The target was a DUF86 domain-containing protein, or possibly one domain of it, with this sequence: MSEITDRDYLDHIREAVRRTVSYTEQMTYEEFLEDIKTQDAVVRNIEIIGEAIKNLSEELRNRYSEIQWKSMAGMRDKLIHHYFGVNFSIVWKVAKEELPEIIKLIEKIAEIEKKTG

Its site lay along helices and an adjoining loop, where hydrophobic side chains sat among glutamates and lysines.

The binder, a 76-residue miniprotein facing the site with its first and fourth helices, started as: QFSSDFSDQLFGAFLFRLRFAQSVSLEEVENGDDAALKAKFEKEFLKKFGPDMPFSEEEIDEQFNIMKSLARILAQ

Folding the sequences together gives this model.
């Protein structure tokens, strides 16, 4: 019986970011607001990212203390407002501006962790 | 206003450091003119954050050193 490892969670993060970038490629914000299917898919992938980050070991997070792991995990928590539902301007900012910038770092960390493991 | 503004500022600073780290080479970080690189970093950091979040010289130095660590990770 295998245990889910840090490398597995890093791979989950990489794939979820790749999907989010792909889904919103060539799309304007106005088109996004009209596309309920894409909205739901992006929100789900951001939730997957946040959950995977929360499951990374303390050892890995301490090894890469340069990274704001708590803030990245909290991206998911900011999407939901109990009174108004999902804040799609924040979803769009995460998908189009924030995730594309962090993907290279996550990919590098995943490579490093595979070499040392 | 939502507390997310507070968290966005912290995450925004992280993204700035990451973007700057991606814009420099490992050679510049390790063997270049460190004072010149730090001056460029400080100027851009203060331009983006300074009026709204005043930073001490020590705090900016810390942010610069974290940026260099990110650049080393990216270069591995």
């Amino acid at each position: 019986m295998s245990e889910i490892t840090d490398r597995d969670y890093l791979d989950h993060i990489r794939e979820a970011v790749r999907r989010t970038v792909s889904y919103t490629e060539q799309m304007t914000y106005e088109e996004f607001l009209e596309d309920i299917k894409t909205q739901d898919a992006v929100v789900r992938n951001i939730e997957i990212i946040g959950e995977a980050i929360k499951n990374l070991s303390e050892e890995l997070r301490n090894r890469y203390s340069e990274i704001q792991w708590k803030s990245m995990a909290g991206m998911r928590d900011k999407l939901i407002h109990h009174y108004f539902g999902v804040n799609f301007s924040i979803v769009w900012k995460v998908a189009k501006e924030e995730l594309p910038e962090i993907i290279k770092l996550i990919e590098k960390i995943a490579e490093i962790e595979k070499k040392t493991g | 206003q939502f507390s997310s503004d507070f968290s966005d500022q912290l995450f925004g600073a992280f993204l700035f450091r990451l973007r700057f780290a991606q814009s420099v080479s490992l050679e510049e970080v390790e063997n270049g003119d460190d004072a010149a690189l730090k001056a460029k970093f400080e100027k851009e950091f203060l331009k983006k954050f300074g009026p709204d979040m005043p930073f001490s010289e020590e705090e900016i130095d810390e942010q610069f050193n974290i940026m260099k660590s990110l650049a080393r990770i990216l270069a591995q």

All structures and binding outcomes here were computed rather than measured. Each step was compared with the parent sequence, meaning the best design up to that point, and substitutions were always in the binder.

The first step put tyrosine in place of Gln76, the C-terminal residue, which rested against the target's Ile112. The prediction favored complex formation, and this became the parent sequence. Tyr76 reached target residues Glu111, Ile112 and Lys115 and made a backbone hydrogen bond to Lys108, while binder Leu74 gained contact with target Lys104. The broad ring probably covered more surface.

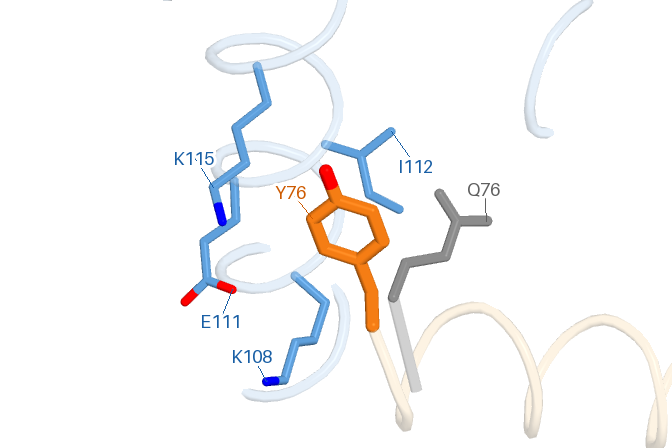
Tyrosine (orange) in place of Gln76 (gray), with target Lys108, Glu111, Ile112 and Lys115 (blue). Throughout, dashed lines are the polar contacts of just the one model drawn; the text follows the consensus of the predictions, so the two can differ.

Next came valine in place of Leu74, which lay on helix 4 against target Lys104 and Leu105. The computed consequence was a loss of binding. Valine only grazed the target's Leu105 and Lys108, suggesting it was too short to span the gap.

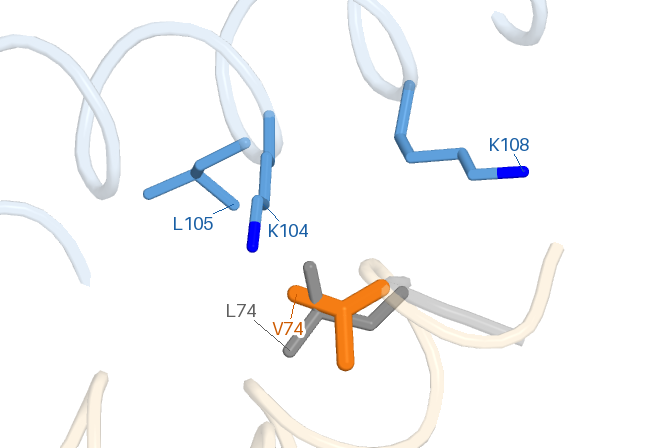
Valine in place of Leu74, with target Lys104, Leu105 and Lys108.

Valine then went in place of neighboring Ile73, which touched target Tyr64 and Leu105. This made predicted binding far weaker. Both contacts survived, so they did not explain the drop, though valine's smaller volume and lower helix propensity may have mattered.

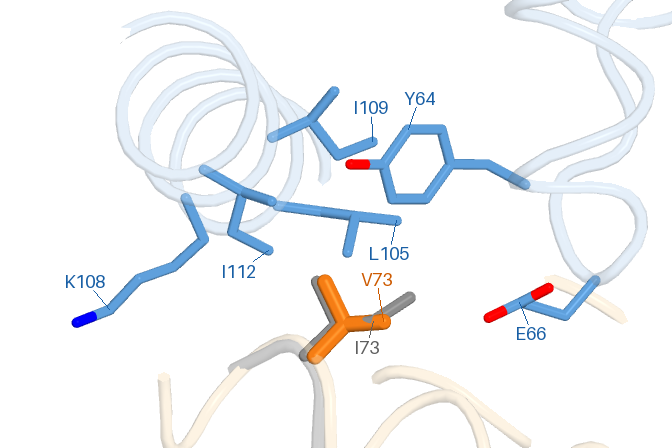
Valine in place of Ile73, near target Tyr64, Leu105 and Ile109.

On helix 1, asparagine was tried in place of Leu15, which sat against target Glu98 and Ile102. The modelled binder held the target much less firmly. Asn15 hydrogen-bonded to Glu98 but lost Ile102, and contacts shifted elsewhere, including a new salt bridge from binder Asp8 to target Lys93. These gains apparently could not replace the hydrophobic packing.

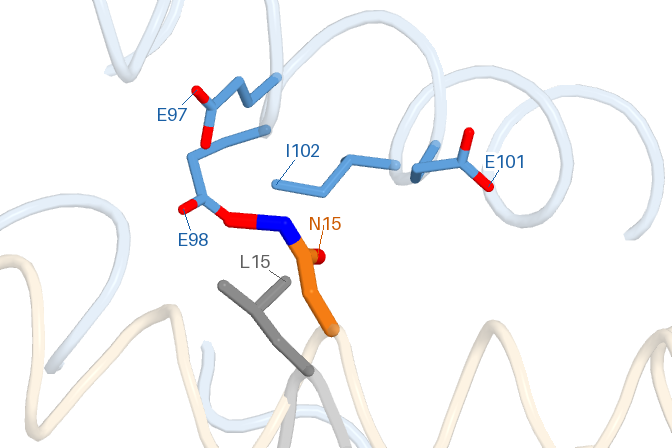
Asparagine in place of Leu15, near target Glu98, Glu101 and Ile102.

Another step put histidine in place of Ser7, a helix 1 residue that just brushed target Ser71. The predicted effect was neutral, and the parent sequence stayed. Histidine made equally little contact, as might be expected at the edge of an interface.

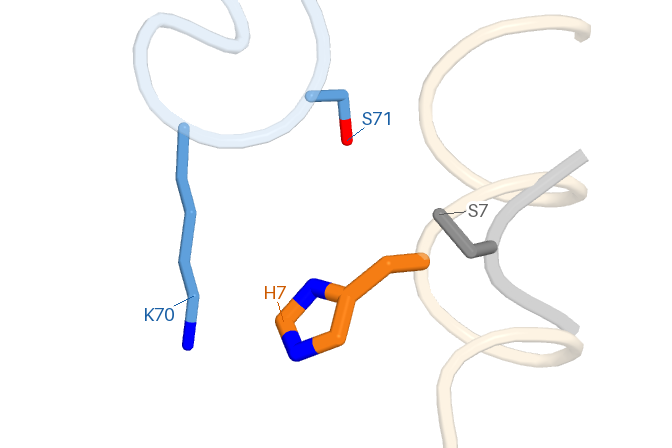
Histidine in place of Ser7, with target Lys70 and Ser71.

Tyrosine went in place of Phe14, whose ring extended from helix 1 to target Ile67, Gln68, Met72 and Leu105. Expected binding was far weaker than the parent's. No reliable bound arrangement emerged, perhaps because the added hydroxyl found neither room nor a partner in these mostly nonpolar surroundings.

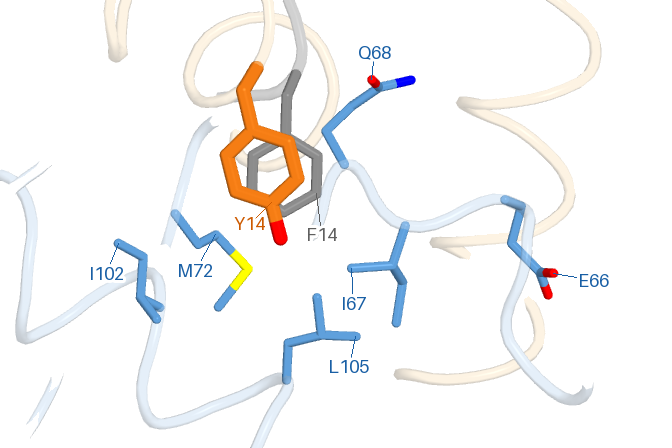
Tyrosine in place of Phe14, near target Ile67, Gln68, Met72 and Leu105.

A paired step put isoleucine in place of Phe14 and asparagine in place of Tyr76, removing the rings that met the target around Met72 and Ile112, respectively. The prediction strongly disfavored complex formation. The binder could not be placed with confidence, and either lost ring could have contributed.

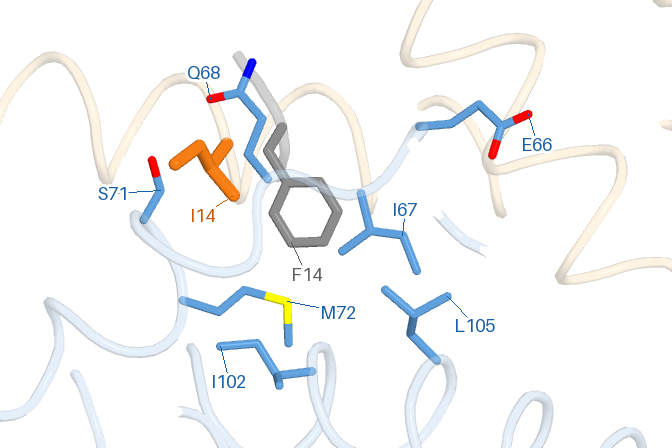
Isoleucine in place of Phe14, near target Ile67, Met72 and Leu105.

Glutamate was tried in place of Ser69, which hydrogen-bonded from helix 4 to Glu66 in the target's loop. The result was a loss in predicted binding. The two carboxylates sat close together and probably repelled each other, and binder Leu74 also lost touch with target Lys104.

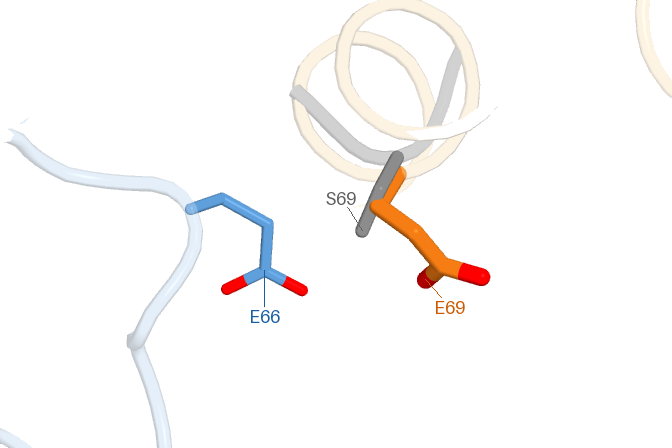
Glutamate in place of Ser69, with target Glu66.

Then came valine in place of Phe14, the ring lying among target Ile67, Gln68, Met72 and Leu105. This made computed binding much weaker. There was no dependable structure to inspect, but a small branched side chain would likely leave much of the ring's space empty.

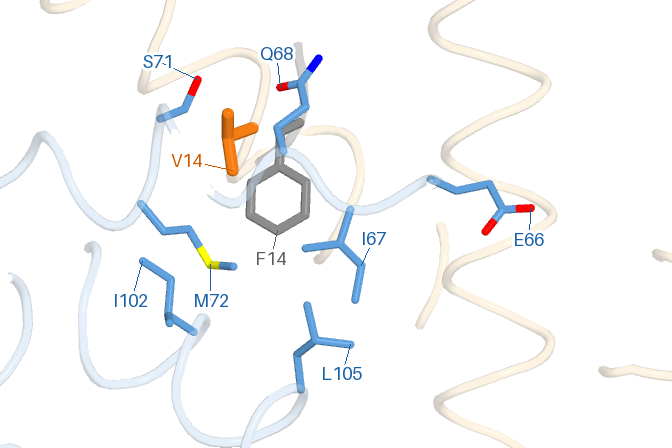
Valine in place of Phe14, near target Ile67, Gln68, Met72 and Leu105.

Asparagine went in place of Phe11, on helix 1, which contacted target Ser71, Met72, Glu98 and Ile102. The modelled binder held on less firmly. Asn11 only skimmed the surface, and the binder's Phe14 and Leu74 lost target Gln68 and Lys104, respectively. A large ring here seemed to help seat the wider interface.

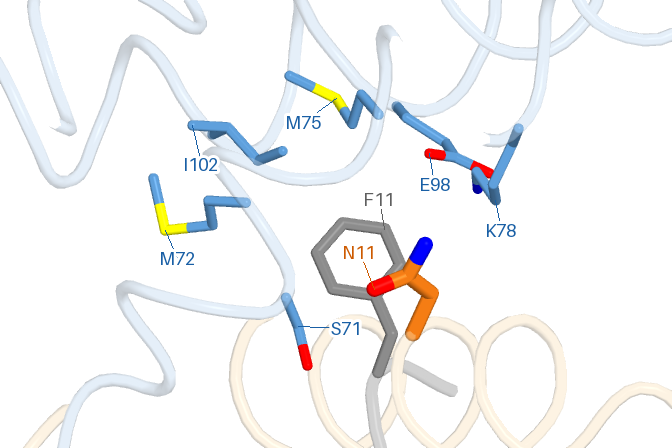
Asparagine in place of Phe11, near target Ser71, Met72, Glu98 and Ile102.

Lysine was tried in place of Tyr76, which covered target Glu111, Ile112 and Lys115. The computed effect was unfavorable. Lysine kept the backbone hydrogen bond to target Lys108 but packed only against Ile112, and binder Leu18, Ile73 and Leu74 also lost some contact. A flexible chain probably anchored this end less well than a ring.

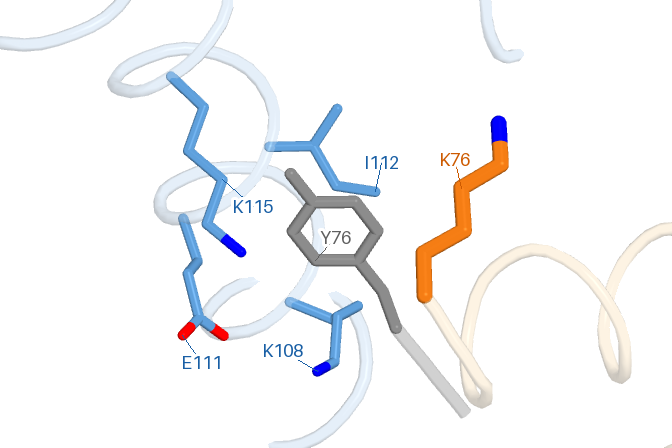
Lysine in place of Tyr76, with target Lys108, Glu111, Ile112 and Lys115.

The next step combined lysine in place of Gln22, which hydrogen-bonded from helix 1 to target Lys104, with aspartate in place of Ile73, which touched target Tyr64 and Leu105. Expected binding fell far below the parent's, with no trustworthy model of the complex. Repulsion between lysines and burial of an acid were both plausible causes, but the step could not separate them.

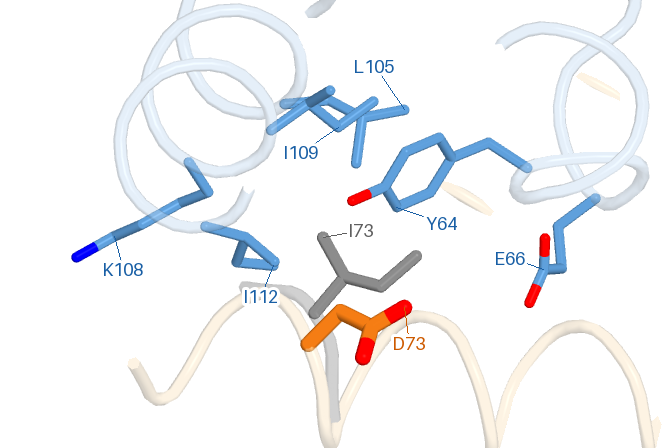
Aspartate in place of Ile73, overlaid on the parent's pose, near target Tyr64 and Leu105.

Leucine in place of Phe14 came together with glutamate in place of Leu74, changing two residues that both met target Leu105. Complex formation was predicted to be heavily disfavored, and the binding geometry was uncertain. Losing the ring and putting charge beside a hydrophobic residue may both have hurt.

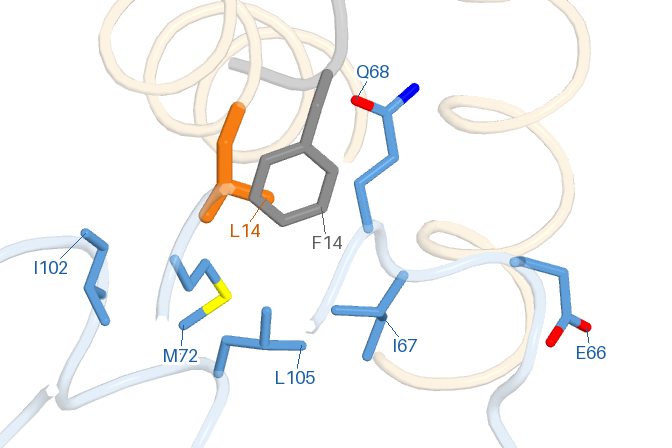
Leucine in place of Phe14, near target Ile67, Met72 and Leu105.

Arginine then went in place of Ser69, the hydrogen-bond partner of target Glu66. The prediction showed no real difference, so serine stayed. Arginine formed a salt bridge with Glu66, but the cost of desolvating the charges and ordering a long side chain may have cancelled the benefit.

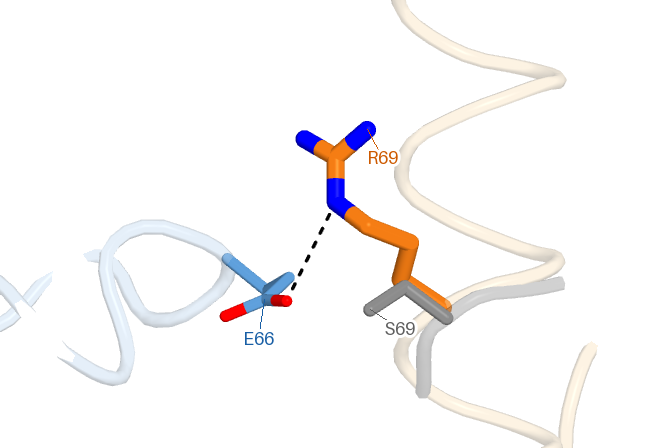
Arginine in place of Ser69, with target Glu66.

Tryptophan in place of Phe14 was paired with asparagine in place of Leu18. The old helix 1 residues shared target Leu105, and Leu18 also met target Glu101 and Ile102. The pair made predicted binding far weaker and gave no convincing bound structure. An oversized ring, lost hydrophobic packing or both could have been responsible.

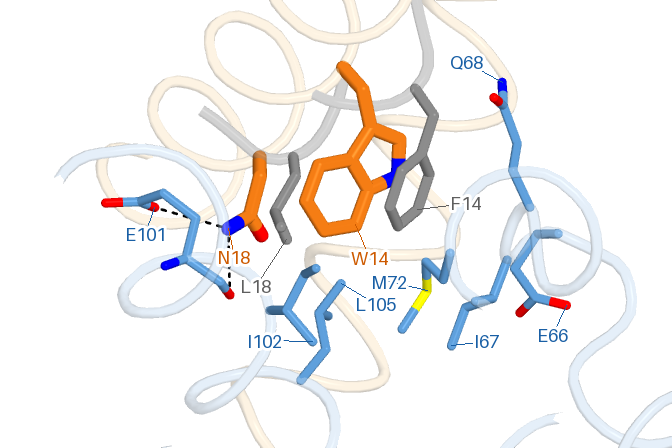
Tryptophan in place of Phe14 and asparagine in place of Leu18, near target Met72, Ile102 and Leu105.

Another step put alanine in place of Leu10, which grazed target Gln68 from helix 1, and serine in place of Ile66, which leaned on target Glu66 from helix 4. The modelled binder held the target more firmly, and both substitutions entered the parent sequence. Ala10 and Ser66 made only faint contact with those same partners, so the contacts did not explain the gain, and neither substitution could be credited alone.

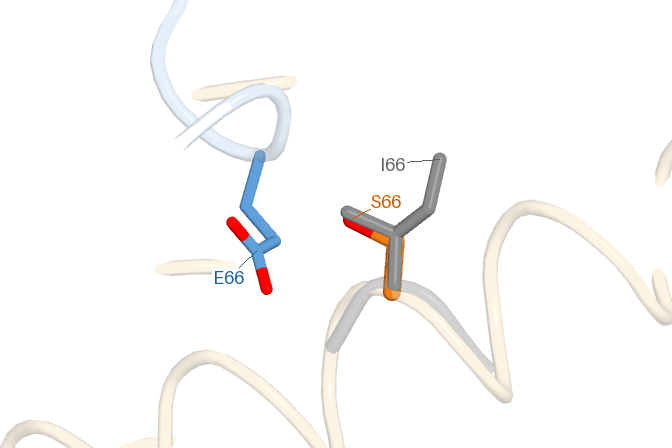
Serine in place of the binder's Ile66, with the target's Glu66.

Tyrosine was then tried in place of Phe11, which in this parent touched target Ser71 and Met72. The predicted effect was favorable, and it was carried forward. Tyr11 packed against target Ser71, Glu98 and Ile102 and hydrogen-bonded to Glu98. It likely helped by keeping the ring that asparagine lacked while adding a donor for the nearby carboxylate.

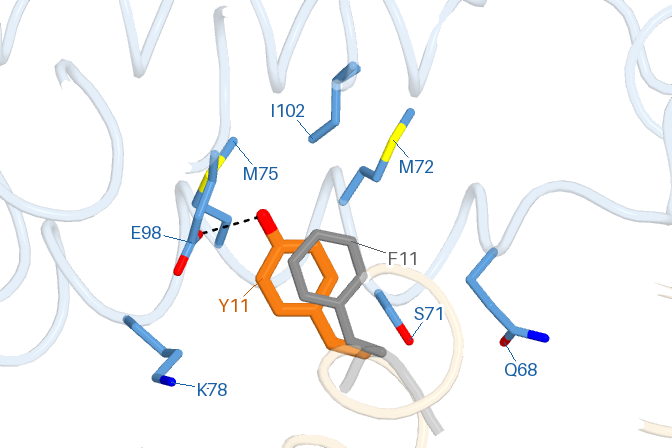
Tyrosine in place of Phe11, near target Ser71, Met72, Glu98 and Ile102.

Asparagine went in place of Phe2, an N-terminal loop residue that scarcely reached target Lys78. Expected binding was on par with the parent's, and the substitution was not kept. Asn2 made no consistent contact, suggesting the position contributed little.

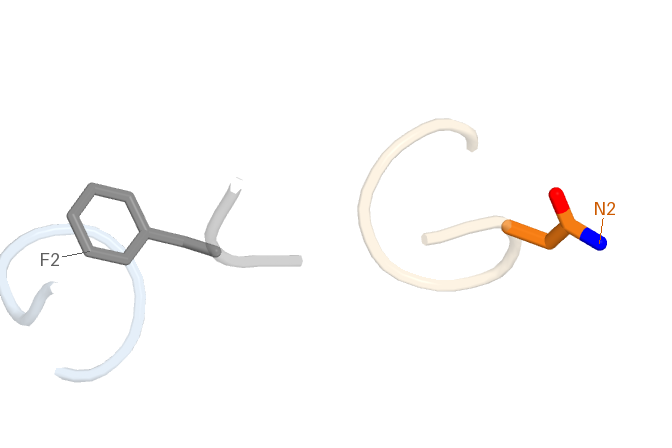
Asparagine in place of Phe2, with the old binder overlaid on the new pose and no target residue close enough to draw.

Tryptophan was tried in place of Leu18, which rested on target Glu101, Ile102 and Leu105. The prediction strongly disfavored complex formation. Trp18 hydrogen-bonded to the target's Glu101 backbone and reached Lys104, but both it and binder Leu15 lost target Ile102. The bulky ring probably kept helix 1 from settling closely.

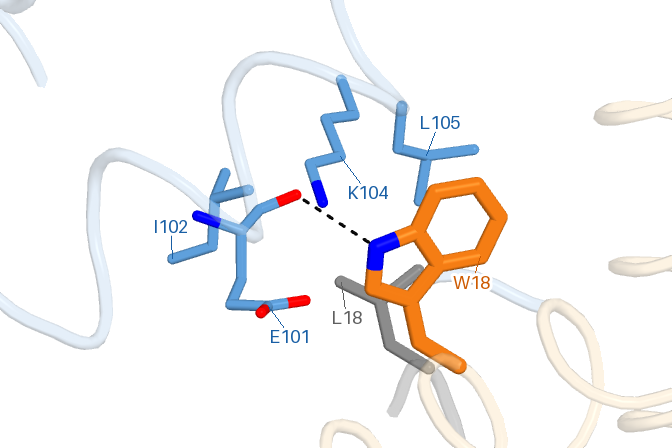
Tryptophan in place of Leu18, with target Glu101, Ile102, Lys104 and Leu105.

The best design overall carried alanine in place of Leu10, tyrosine in place of Phe11, serine in place of Ile66 and tyrosine in place of Gln76. It had a confidently modelled interface and far better predicted binding than the start, with this sequence: QFSSDFSDQAYGAFLFRLRFAQSVSLEEVENGDDAALKAKFEKEFLKKFGPDMPFSEEEIDEQFNSMKSLARILAY

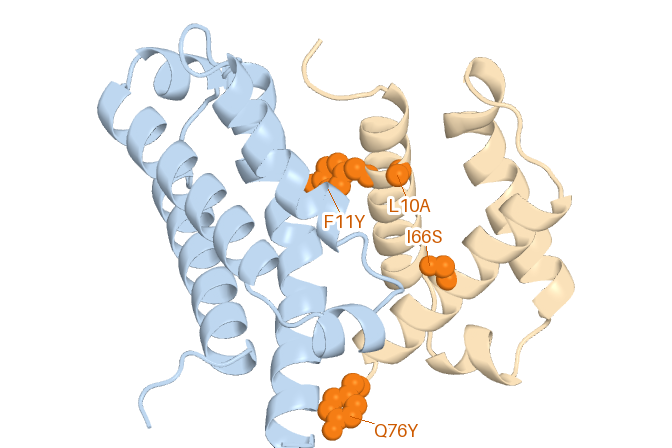
The final complex, with the target pale blue, the binder pale orange and side chains differing from the start as orange spheres.

Taken together, the predictions favored closely fitted hydrophobic side chains over the target's Tyr64, Ile67, Met72, Ile102 and Leu105. On the binder, that meant Phe14, Leu15 and Leu18 from helix 1, and Ile73 and Leu74 from helix 4. Tyrosine was preferred at position 11, where it could bond to target Glu98, and at position 76, over target Ile112. Binder Leu70 and the salt bridges from Asp8 and Arg19 to target Lys78 and Glu101 also belonged to the interface, but were never varied.

The predictions argued against shrinking the binder's Phe14 or giving it a hydroxyl, trimming Ile73 or Leu74 to valine, enlarging Leu18 to tryptophan, or putting asparagine at 11 or 15. Position 69, facing target Glu66, accepted serine or arginine but not glutamate, while the peripheral positions 2 and 7 tolerated the substitutions tried.